# Shaping a nanobody against a DinB-like protein

The target is a DinB-like domain-containing protein from an Anaerolineaceae bacterium, and the sequence used may be just one domain of it. The site combines helices, which carry aromatic, aliphatic and charged side chains, with neighbouring loops whose backbone is open to hydrogen bonding.

Target sequence: MSKRTILLDALASMPKDLTFMLRRADETAVHQRRSPDEWSIADVLRHLRTTESLYLARLQRIVAEERPYLPYIHPESRPQPEPTPLSELLHTLSTARSETLTYLQSLNAGAWQRNAVHETLGPTKLRYMVQLLVDHDTEHLNQIVRLLEATRSNMK

Starting nanobody: QVQLVESGGGPVEAGGSLRLSCAASGRTSDRYALAWFRQAPGKEREFLSVLDLMMGMLSIADSVKGRFTMSRDPAKITVYLQMNGLKPEDTAVYYCAAAGRSSGFPGSLKKNVDDWGQGTQVTVSS

Modelled complex:
């Protein structure tokens, strides 16, 4: 199994894992913040969605330009005031991930070795940038697990 | 453990600029988030910015966006906070922080800080 296949499988799994993890989640719990400064599950899902679009643009530049300079990504840092149903949050995220997957699957093997210069990491390649997206998914999946555990403790 | 030493604070006139530095040393091999916070007299410690060293993601608090920016020297384990257009309400002790991977969310980061610096005083005169 190639490194690219492993990465693509990991990216494809994230929306399915979230759907399974949240299948029994109550809407009130999904939007609850434990304190004014802490993200709810809904906030994490919005962050993942917003980051997806910004990250896809980064990946597209690596393919379109010769050795581009990749600046920081600036995701939204404030909670949204309006609640969005969980099913919509999951659907919009899944749709955005599908766009990223369709794009990456369209690339030949040579594209995965294309170079860029990342502002904080220095010289890098498309493949490693995709690995970073997978790592980001994992971090936020773990965050959602922790939030679900906190919700169960509050409900007993 | 990671040791964090801030420098570059001091008095400055309103409208002026300062550049704070934070030198990190010790066990830095795990690639954690590095962040800046501040604490004004009588207030709680406030998130300013975080750099996720693995993802290359930078989040800046809305209260200082456009005036403050964060950067890193890749040749050193040093991060900077560039502060422009300083106002008297920016007067505070500024802290560097190191933590696990940043989620970009200030409340979660504050609870996850493993190491704080001792802080550097910034005083903005009117």
């Amino acid at each position: 199994m190639s490194k690219r296949t492993i990465l693509l499988d990991a990216l494809a799994s994230m929306p399915k894992d979230l759907t399974f993890m949240l299948r029994r989640a109550d809407e009130t719990a999904v939007h609850q913040r434990r304190s004014p400064d802490e993200w709810s599950i809904a906030d994490v899902l919005r962050h993942l969605r917003t980051t997806e679009s910004l990250y896809l643009a980064r990946l597209q530049r690596i393919v379109a330009e010769e050795r581009p300079y990749l600046p920081y990504i600036h995701p939204e840092s404030r909670p949204q005031p309006e609640p969005t149903p969980l099913s919509e949050l999951l659907h919009t995220l899944s749709t955005a991930r599908s766009e990223t997957l369709t794009y990456l699957q369209s690339l030949n093997a040579g594209a995965w070795q294309r170079n860029a210069v990342h502002e904080t990491l220095g010289p890098t390649k498309l493949r490693y940038m995709v690995q970073l997206l997978v790592d980001h998914d994992t971090e936020h999946l773990n965050q959602i697990v922790r939030l679900l555990e906190a919700t169960r403790s509050n409900m007993k | 453990q990671v040791q964090l030493v801030e420098s570059g604070g001091g008095p400055v006139e309103a409208g002026g600029s300062l550049r704070l530095s934070c030198a990190a040393s010790g066990r830095t091999s795990d690639r954690y988030a590095l962040a800046w916070f501040r604490q004004a007299p009588g207030k709680e410690r406030e998130f300013l910015s975080v750099l996720d060293l693995m993802m290359g993601m930078l989040s800046i608090a809305d209260s200082v966006k456009g005036r403050f920016t964060m950067s890193r020297d890749p040749a050193k384990i040093t991060v900077y906070l560039q502060m422009n257009g300083l106002k008297p309400e920016d007067t505070a002790v500024y802290y560097c922080a190191a933590a696990g991977r940043s989620s970009g969310f200030p409340g979660s980061l504050k609870k996850n800080v493993d190491d704080w610096g001792q802080g550097t005083q910034v005083t903005v005169s009117s």

Residues are numbered sequentially along each chain, without an antibody numbering scheme. All structures and effects on binding described here are computed, and none has been measured. Each mutant is built from and compared with the baseline, meaning the best design so far.

## CDR2 and the target's Tyr72 loop

The first mutant is Leu51Asn. In the starting nanobody, Leu51 of CDR2 rests against the target's Tyr72 and Thr120. Predicted affinity is far lower, and the model cannot place the mutant reliably. Asparagine is close to leucine in size, so the likely problem is a polar amide where an aromatic ring and a threonine methyl would prefer hydrocarbon.

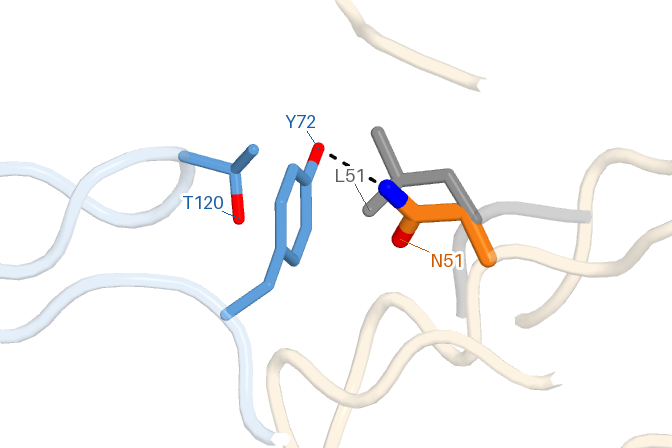
Leu51Asn beside target Tyr72 and Thr120, with the old side chain gray, the new one orange and target residues blue. Each close-up shows one of several predicted models, with close polar atoms joined by dashes; the text goes by what most predictions agree on, which may be fewer bonds.

Leu51Tyr puts an aromatic ring at the same contact with Tyr72 and Thr120. This mutant is expected to be a weaker binder, and its pose is uncertain too. Tyrosine has plenty of nonpolar surface, which suggests that shape matters here as well as hydrophobicity.

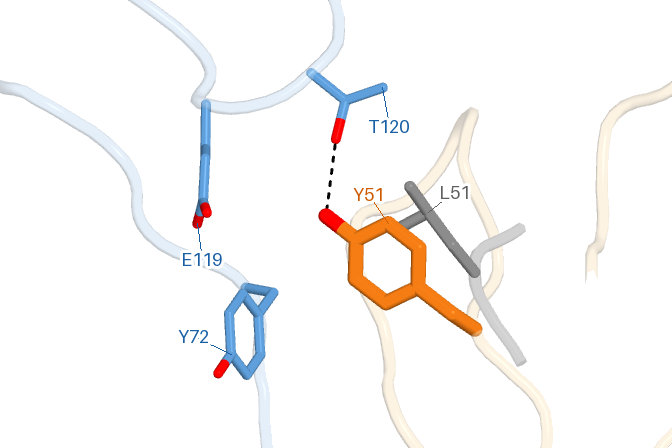
Leu51Tyr with target Tyr72, Glu119 and Thr120.

Met57Leu/Ser108Val changes two binder loops. Met57 in CDR2 lies against the target's helical residues Thr51 and His136, while Ser108 in CDR3 grazes Asp37 and Gln143. The modelled interface deteriorates. Leu57 contacts Ile73 and Pro75 instead, Val108 finds no lasting partner, and binder Ser102 gains a backbone hydrogen bond to Glu139. Branched leucine may not reach the helices as methionine does, although the two replacements cannot be judged separately.

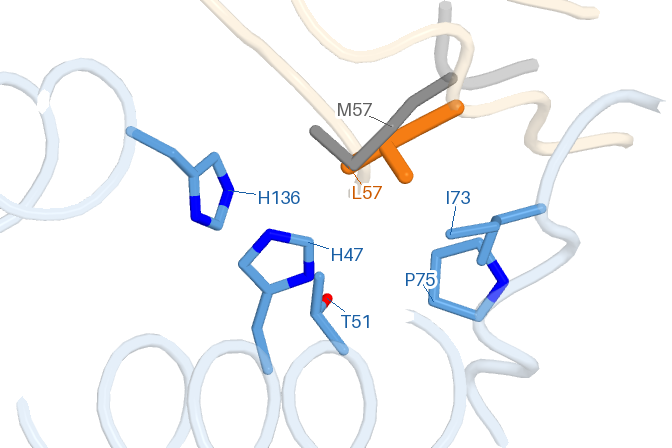
Met57Leu among target His47, Thr51, Ile73, Pro75 and His136.

Gly56Tyr/Leu58Ile alters the CDR2 residues that pair, backbone to backbone, with target Ile73. The Leu58 side chain also leans on Tyr72 and His74. By the model, this mutant is less likely to bind, and no dependable pose emerges. A ring in place of glycine could crowd the pairing, or isoleucine's branch next to the backbone could distort it.

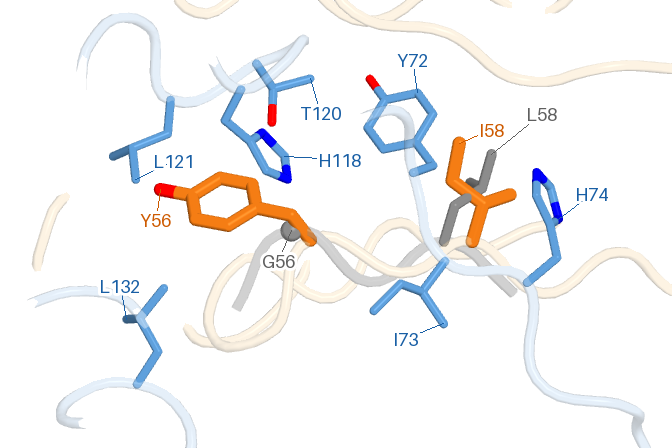
Gly56Tyr/Leu58Ile with target Tyr72, Ile73, His74, His118, Thr120, Leu121 and Leu132.

Leu58Asn changes only the leucine lying over Tyr72 and His74. Predicted affinity is lower, with no well-defined complex. Asparagine has the same backbone groups to offer Ile73, so the pairing probably needs support from nonpolar side-chain packing.

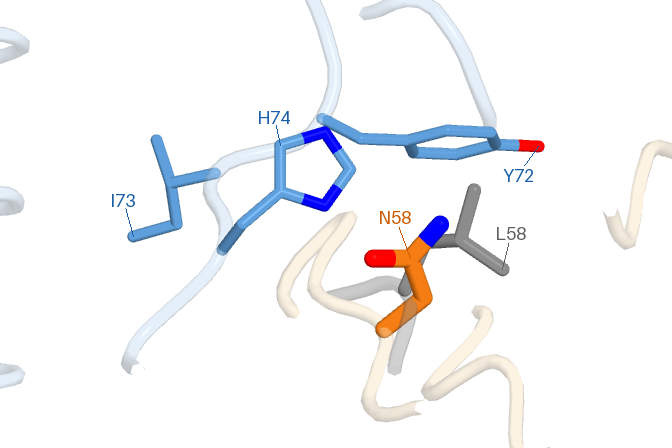
Leu58Asn next to target Tyr72, Ile73 and His74.

Gly56Val/Gly107Ser replaces two glycines: Gly56, bonded to the backbone of target Ile73, and Gly107 in CDR3, which brushes Asp37 and Glu38. The model makes this mutant much less likely to bind and leaves its placement unresolved. Glycine fits tight spaces and allows backbone angles that other residues resist, and either position might depend on that.

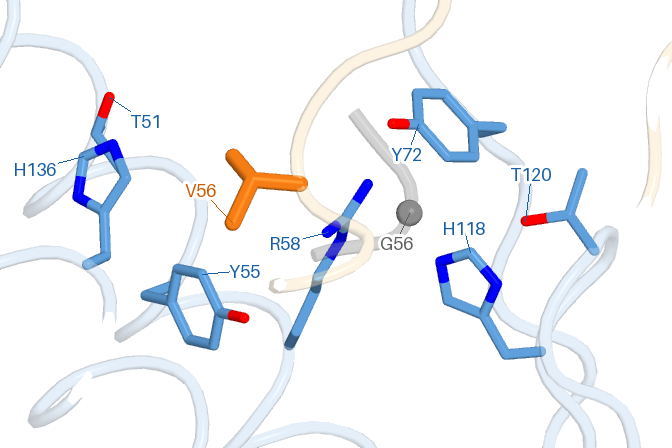
Gly56Val with surrounding target residues, including Tyr55, Arg58, Tyr72 and His118.

Arg31Leu/Leu51Tyr revisits the contact with Tyr72 and Thr120 and also replaces Arg31, a CDR1 residue with no persistent target contact. A far weaker binder is expected, again without a reliable pose. The loss is larger than with Leu51Tyr alone, which suggests that Arg31Leu adds a cost in this combination. The contacts do not explain why.

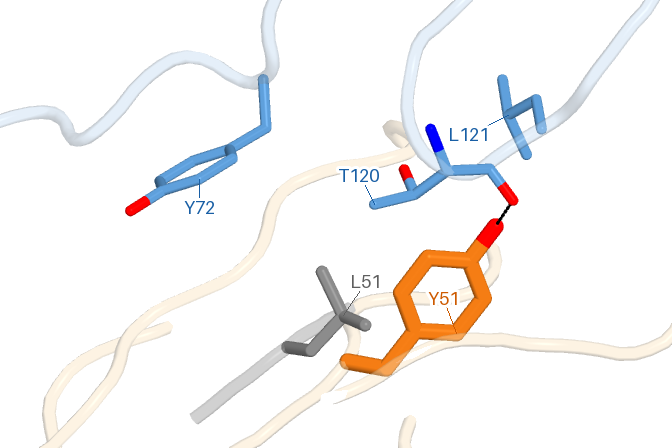
Leu51Tyr in the double mutant, with target Tyr72, Thr120 and Leu121.

## CDR3 alongside CDR2

In Leu58Pro/Phe105Leu, one replacement falls on the leucine paired with the target's Tyr72 loop. The other falls on a CDR3 ring that lies against target Asp37, Glu38 and Trp39. Predicted affinity drops sharply, and the model settles on no clear arrangement. Proline lacks an amide hydrogen and restricts the backbone, so it may disrupt the Ile73 pairing as well as the packing. Losing the ring could also contribute.

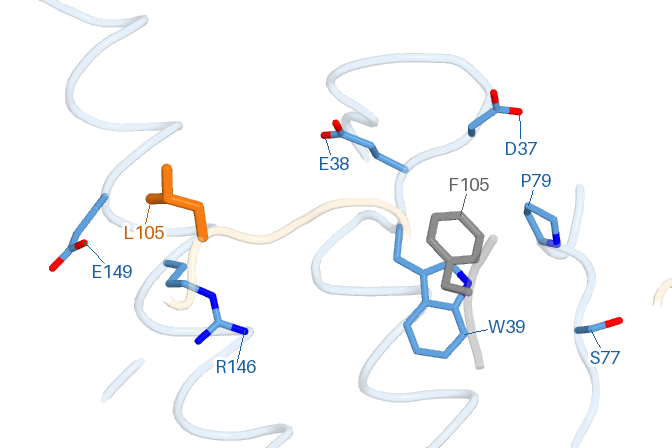
Phe105Leu, with the mutant laid onto the baseline pose, near target residues including Asp37, Glu38 and Trp39.

Leu58Asp/Gly104Asp introduces two carboxylates, one where Leu58 covers Tyr72 and His74, the other where Gly104 of CDR3 just reaches Trp39. This is expected to be a weaker binder. Asp58 keeps the backbone bond to Ile73 and both touches and hydrogen-bonds to His74, but loses Tyr72. Asp104 forms a salt bridge with target Arg146. Elsewhere, binder Met54 and Met57 gain packing against Leu132 and Ile73 respectively, and Ser103 hydrogen-bonds to Glu139.

New polar bonds must repay the cost of shedding water, and here they plausibly fail to make up for leucine's packing. That reading agrees with Leu58Asn, although Asp104 may share the responsibility.

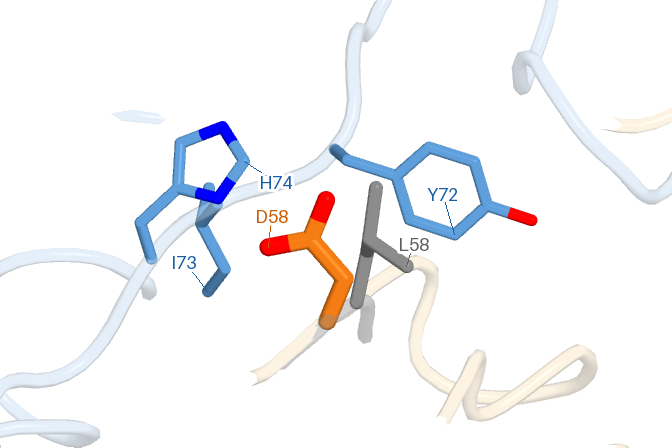
Leu58Asp against target Tyr72, Ile73 and His74.

## The helical face

Met55Ser/Ser103Arg shortens one side chain and lengthens another. Met55 in CDR2 nestles among target Tyr55, Leu132 and His136, with its backbone bonded to Arg58. Ser103 in CDR3 lightly contacts Trp39, His140 and Gln143. The modelled interface deteriorates badly, leaving no trustworthy pose. Serine is probably too small and polar for methionine's place, but the bulky arginine could be disruptive too.

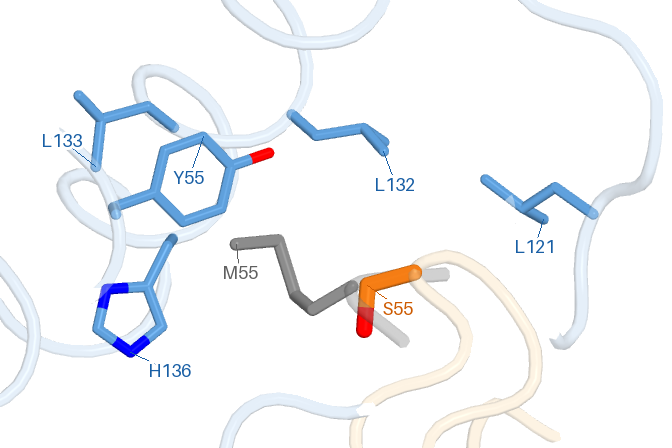
Met55Ser, with the mutant laid onto the baseline pose, among target Tyr55, Leu121, Leu132, Leu133 and His136.

Met54Arg replaces the neighbouring CDR2 methionine, which only skims target Leu121 and Leu132. Predicted affinity is higher, and this mutant becomes the baseline. Arg54 packs against Leu132, and binder Met57 gains contact with His47. Arginine's hydrocarbon stem can cover a leucine, while its positive tip probably suits the nearby target acids Asp135 and Glu139.

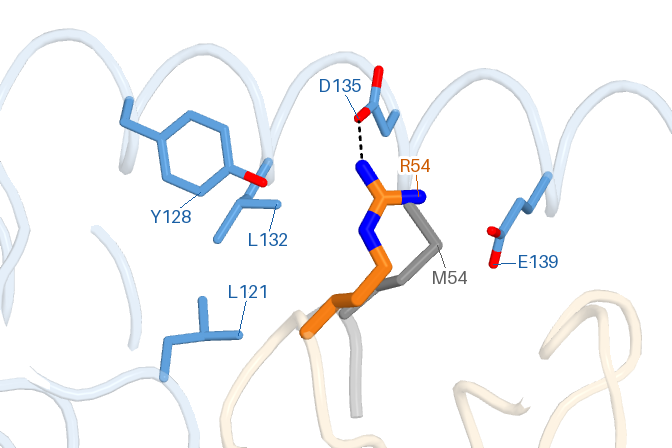
Met54Arg with target Leu121, Tyr128, Leu132, Asp135 and Glu139.

Arg54Tyr exchanges that arginine, resting on Leu132, for a neutral aromatic residue. By the model, the mutant is probably less likely to bind, so Arg54 stays. Tyr54 keeps the Leu132 contact and both packs against Asp135 and hydrogen-bonds to it. If the difference is real, a positive charge may suit this acidic edge better than a hydroxyl does.

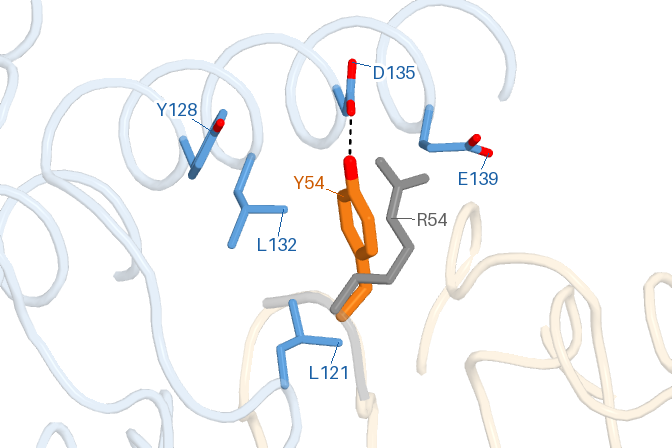
Arg54Tyr with target Leu121, Tyr128, Leu132, Asp135 and Glu139.

## The CDR2 core and the CDR3 rim

Leu51Gly/Ser108Ala removes the side chain lying on Tyr72 and Thr120 and trims Ser108, which in this baseline grazes target Glu38. Predicted affinity is lower. Gly51 hardly reaches Tyr72, while Ala108 settles against Asp37. The binder's framework Arg72 now meets Thr120, and its Phe105 meets Ser77 and Arg78. Given the earlier mutants at position 51, lost leucine packing is a likely cause, though it is not isolated here.

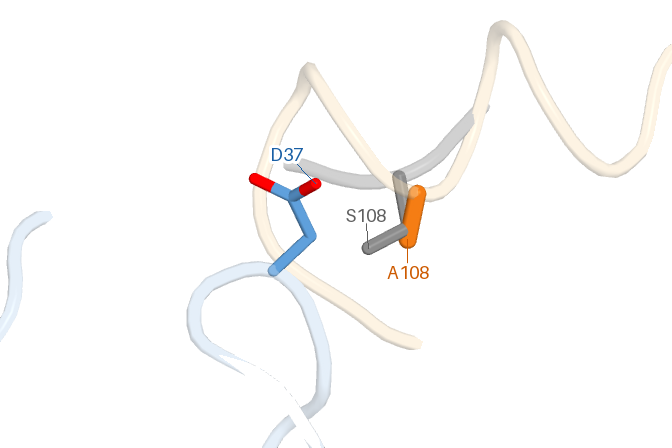
Ser108Ala beside target Asp37, with the baseline binder laid onto the mutant's pose.

Met57Phe/Phe105Tyr comes next. In the baseline, Met57 touches target His47, Ile73 and Pro75, and Phe105 has only a glancing contact with Trp39. The modelled interface improves, and both replacements are carried forward.

Phe57 keeps methionine's partners and adds Thr51, Tyr55 and His136, bridging the target's helices and loop. Binder Ser59 gains a hydrogen bond to the Pro75 backbone and packs against Ser77, while the backbone of framework Ile60 bonds to Ser77. Tyr105 only brushes Trp39 and Pro75. A broad, rigid ring filling the space at position 57 is an attractive explanation, but neither replacement is tested alone.

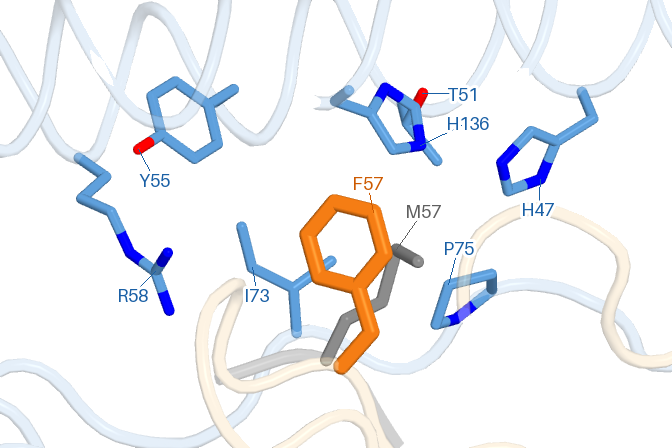
Met57Phe among target His47, Thr51, Tyr55, Arg58, Ile73, Pro75 and His136.

Leu51Ile/Leu58Gly changes both leucines that contact target Tyr72. Leu51 also touches Thr120, while Leu58 lies on His74 and makes backbone hydrogen bonds to Ile73 and His74. The mutant is expected to be a much weaker binder, and its position on the target is uncertain. Glycine removes the packing at position 58 and may loosen the paired backbone. Whether isoleucine alone would be tolerated at 51 remains open.

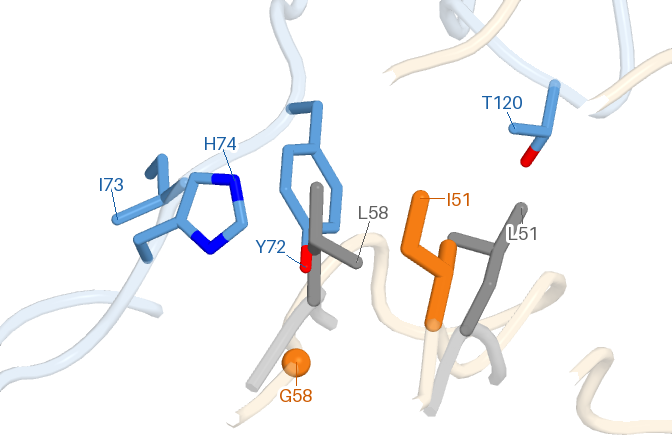
Leu51Ile/Leu58Gly with target Tyr72, Ile73, His74 and Thr120.

Gly104Gln/Gly107Lys adds long side chains to CDR3. In the current baseline, Gly104 skims target Gln143, and Gly107 shares a backbone hydrogen bond with Trp39. Predicted affinity is far lower, so the baseline stands. Gln104 has no stable partner, and Lys107 lies against Asp37 without the Trp39 bond. Binder Ser108 and Arg72 gain backbone bonds to target Asp37 and Tyr72 respectively, but Ser59 and Ile60 lose their hold on Pro75 and Ser77. Reshaping CDR3 seems to shift the nanobody enough to disturb the stretch at the end of CDR2.

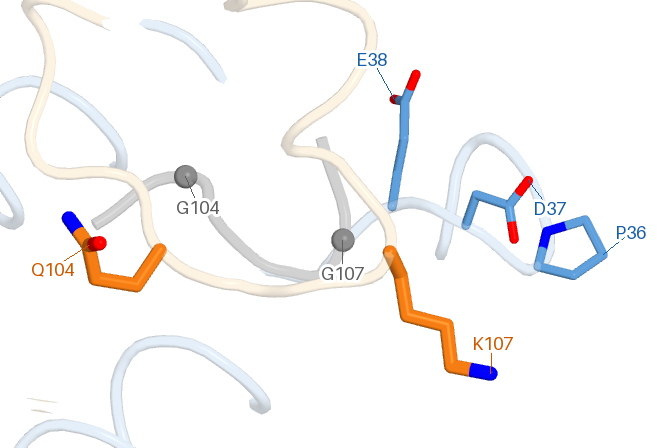
Gly104Gln/Gly107Lys near target Pro36, Asp37 and Glu38, with the baseline binder laid onto the mutant's pose.

## The whole interface

The best design is Met54Arg/Met57Phe/Phe105Tyr, with this sequence: QVQLVESGGGPVEAGGSLRLSCAASGRTSDRYALAWFRQAPGKEREFLSVLDLRMGFLSIADSVKGRFTMSRDPAKITVYLQMNGLKPEDTAVYYCAAAGRSSGYPGSLKKNVDDWGQGTQVTVSS

Its predicted affinity is far higher than that of the starting nanobody, and confidence in the modelled interface is moderate. In this complex, Arg54 covers target Leu132, forms a salt bridge with Asp135 and bonds through its backbone to His118. Binder Leu53 and Arg72 both engage Thr120. In CDR3, Ser103 hydrogen-bonds to Glu139, Pro106 rests on Trp39 and Ser77, and Lys110 and Lys111 form salt bridges with Asp37 and Glu38 respectively. Some repulsion may remain, since binder Arg101 is near target Arg146 and binder Lys111 is near target Arg34.

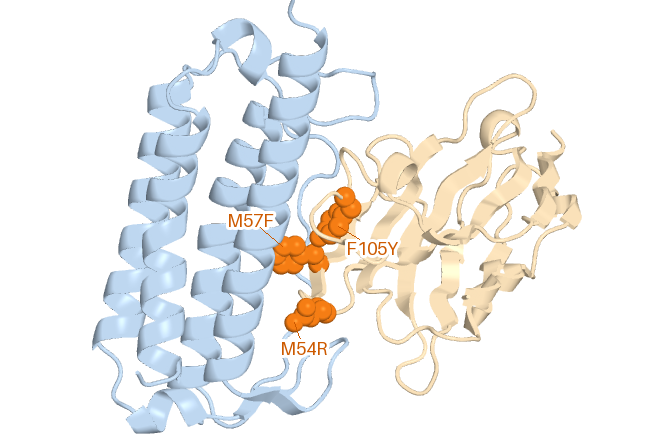
The final complex, with the target pale blue, the binder pale orange and side chains that differ from the start shown as orange spheres.

The predictions favor a binder whose CDR2 carries the interface, pairing its backbone with target Ile73 through positions 56 and 58. Around that pairing they favor leucines at 51 and 58 against Tyr72, and arginine at 54, where a nonpolar patch meets an acidic one. With less certainty, because the evidence comes from double mutants, they favor methionine at 55, glycine at 56, phenylalanine at 57 and glycines at 104 and 107 in CDR3. Tyrosine at 105 is compatible with the best design, but its own value is unknown.

The changes to avoid, by the model, are polar or very small residues in place of the packing leucines, tyrosine at 51, and probably proline in the paired backbone or added bulk at the glycines. An extra hydrogen bond or salt bridge at the rim is not predicted to rescue a design that gives up its central packing.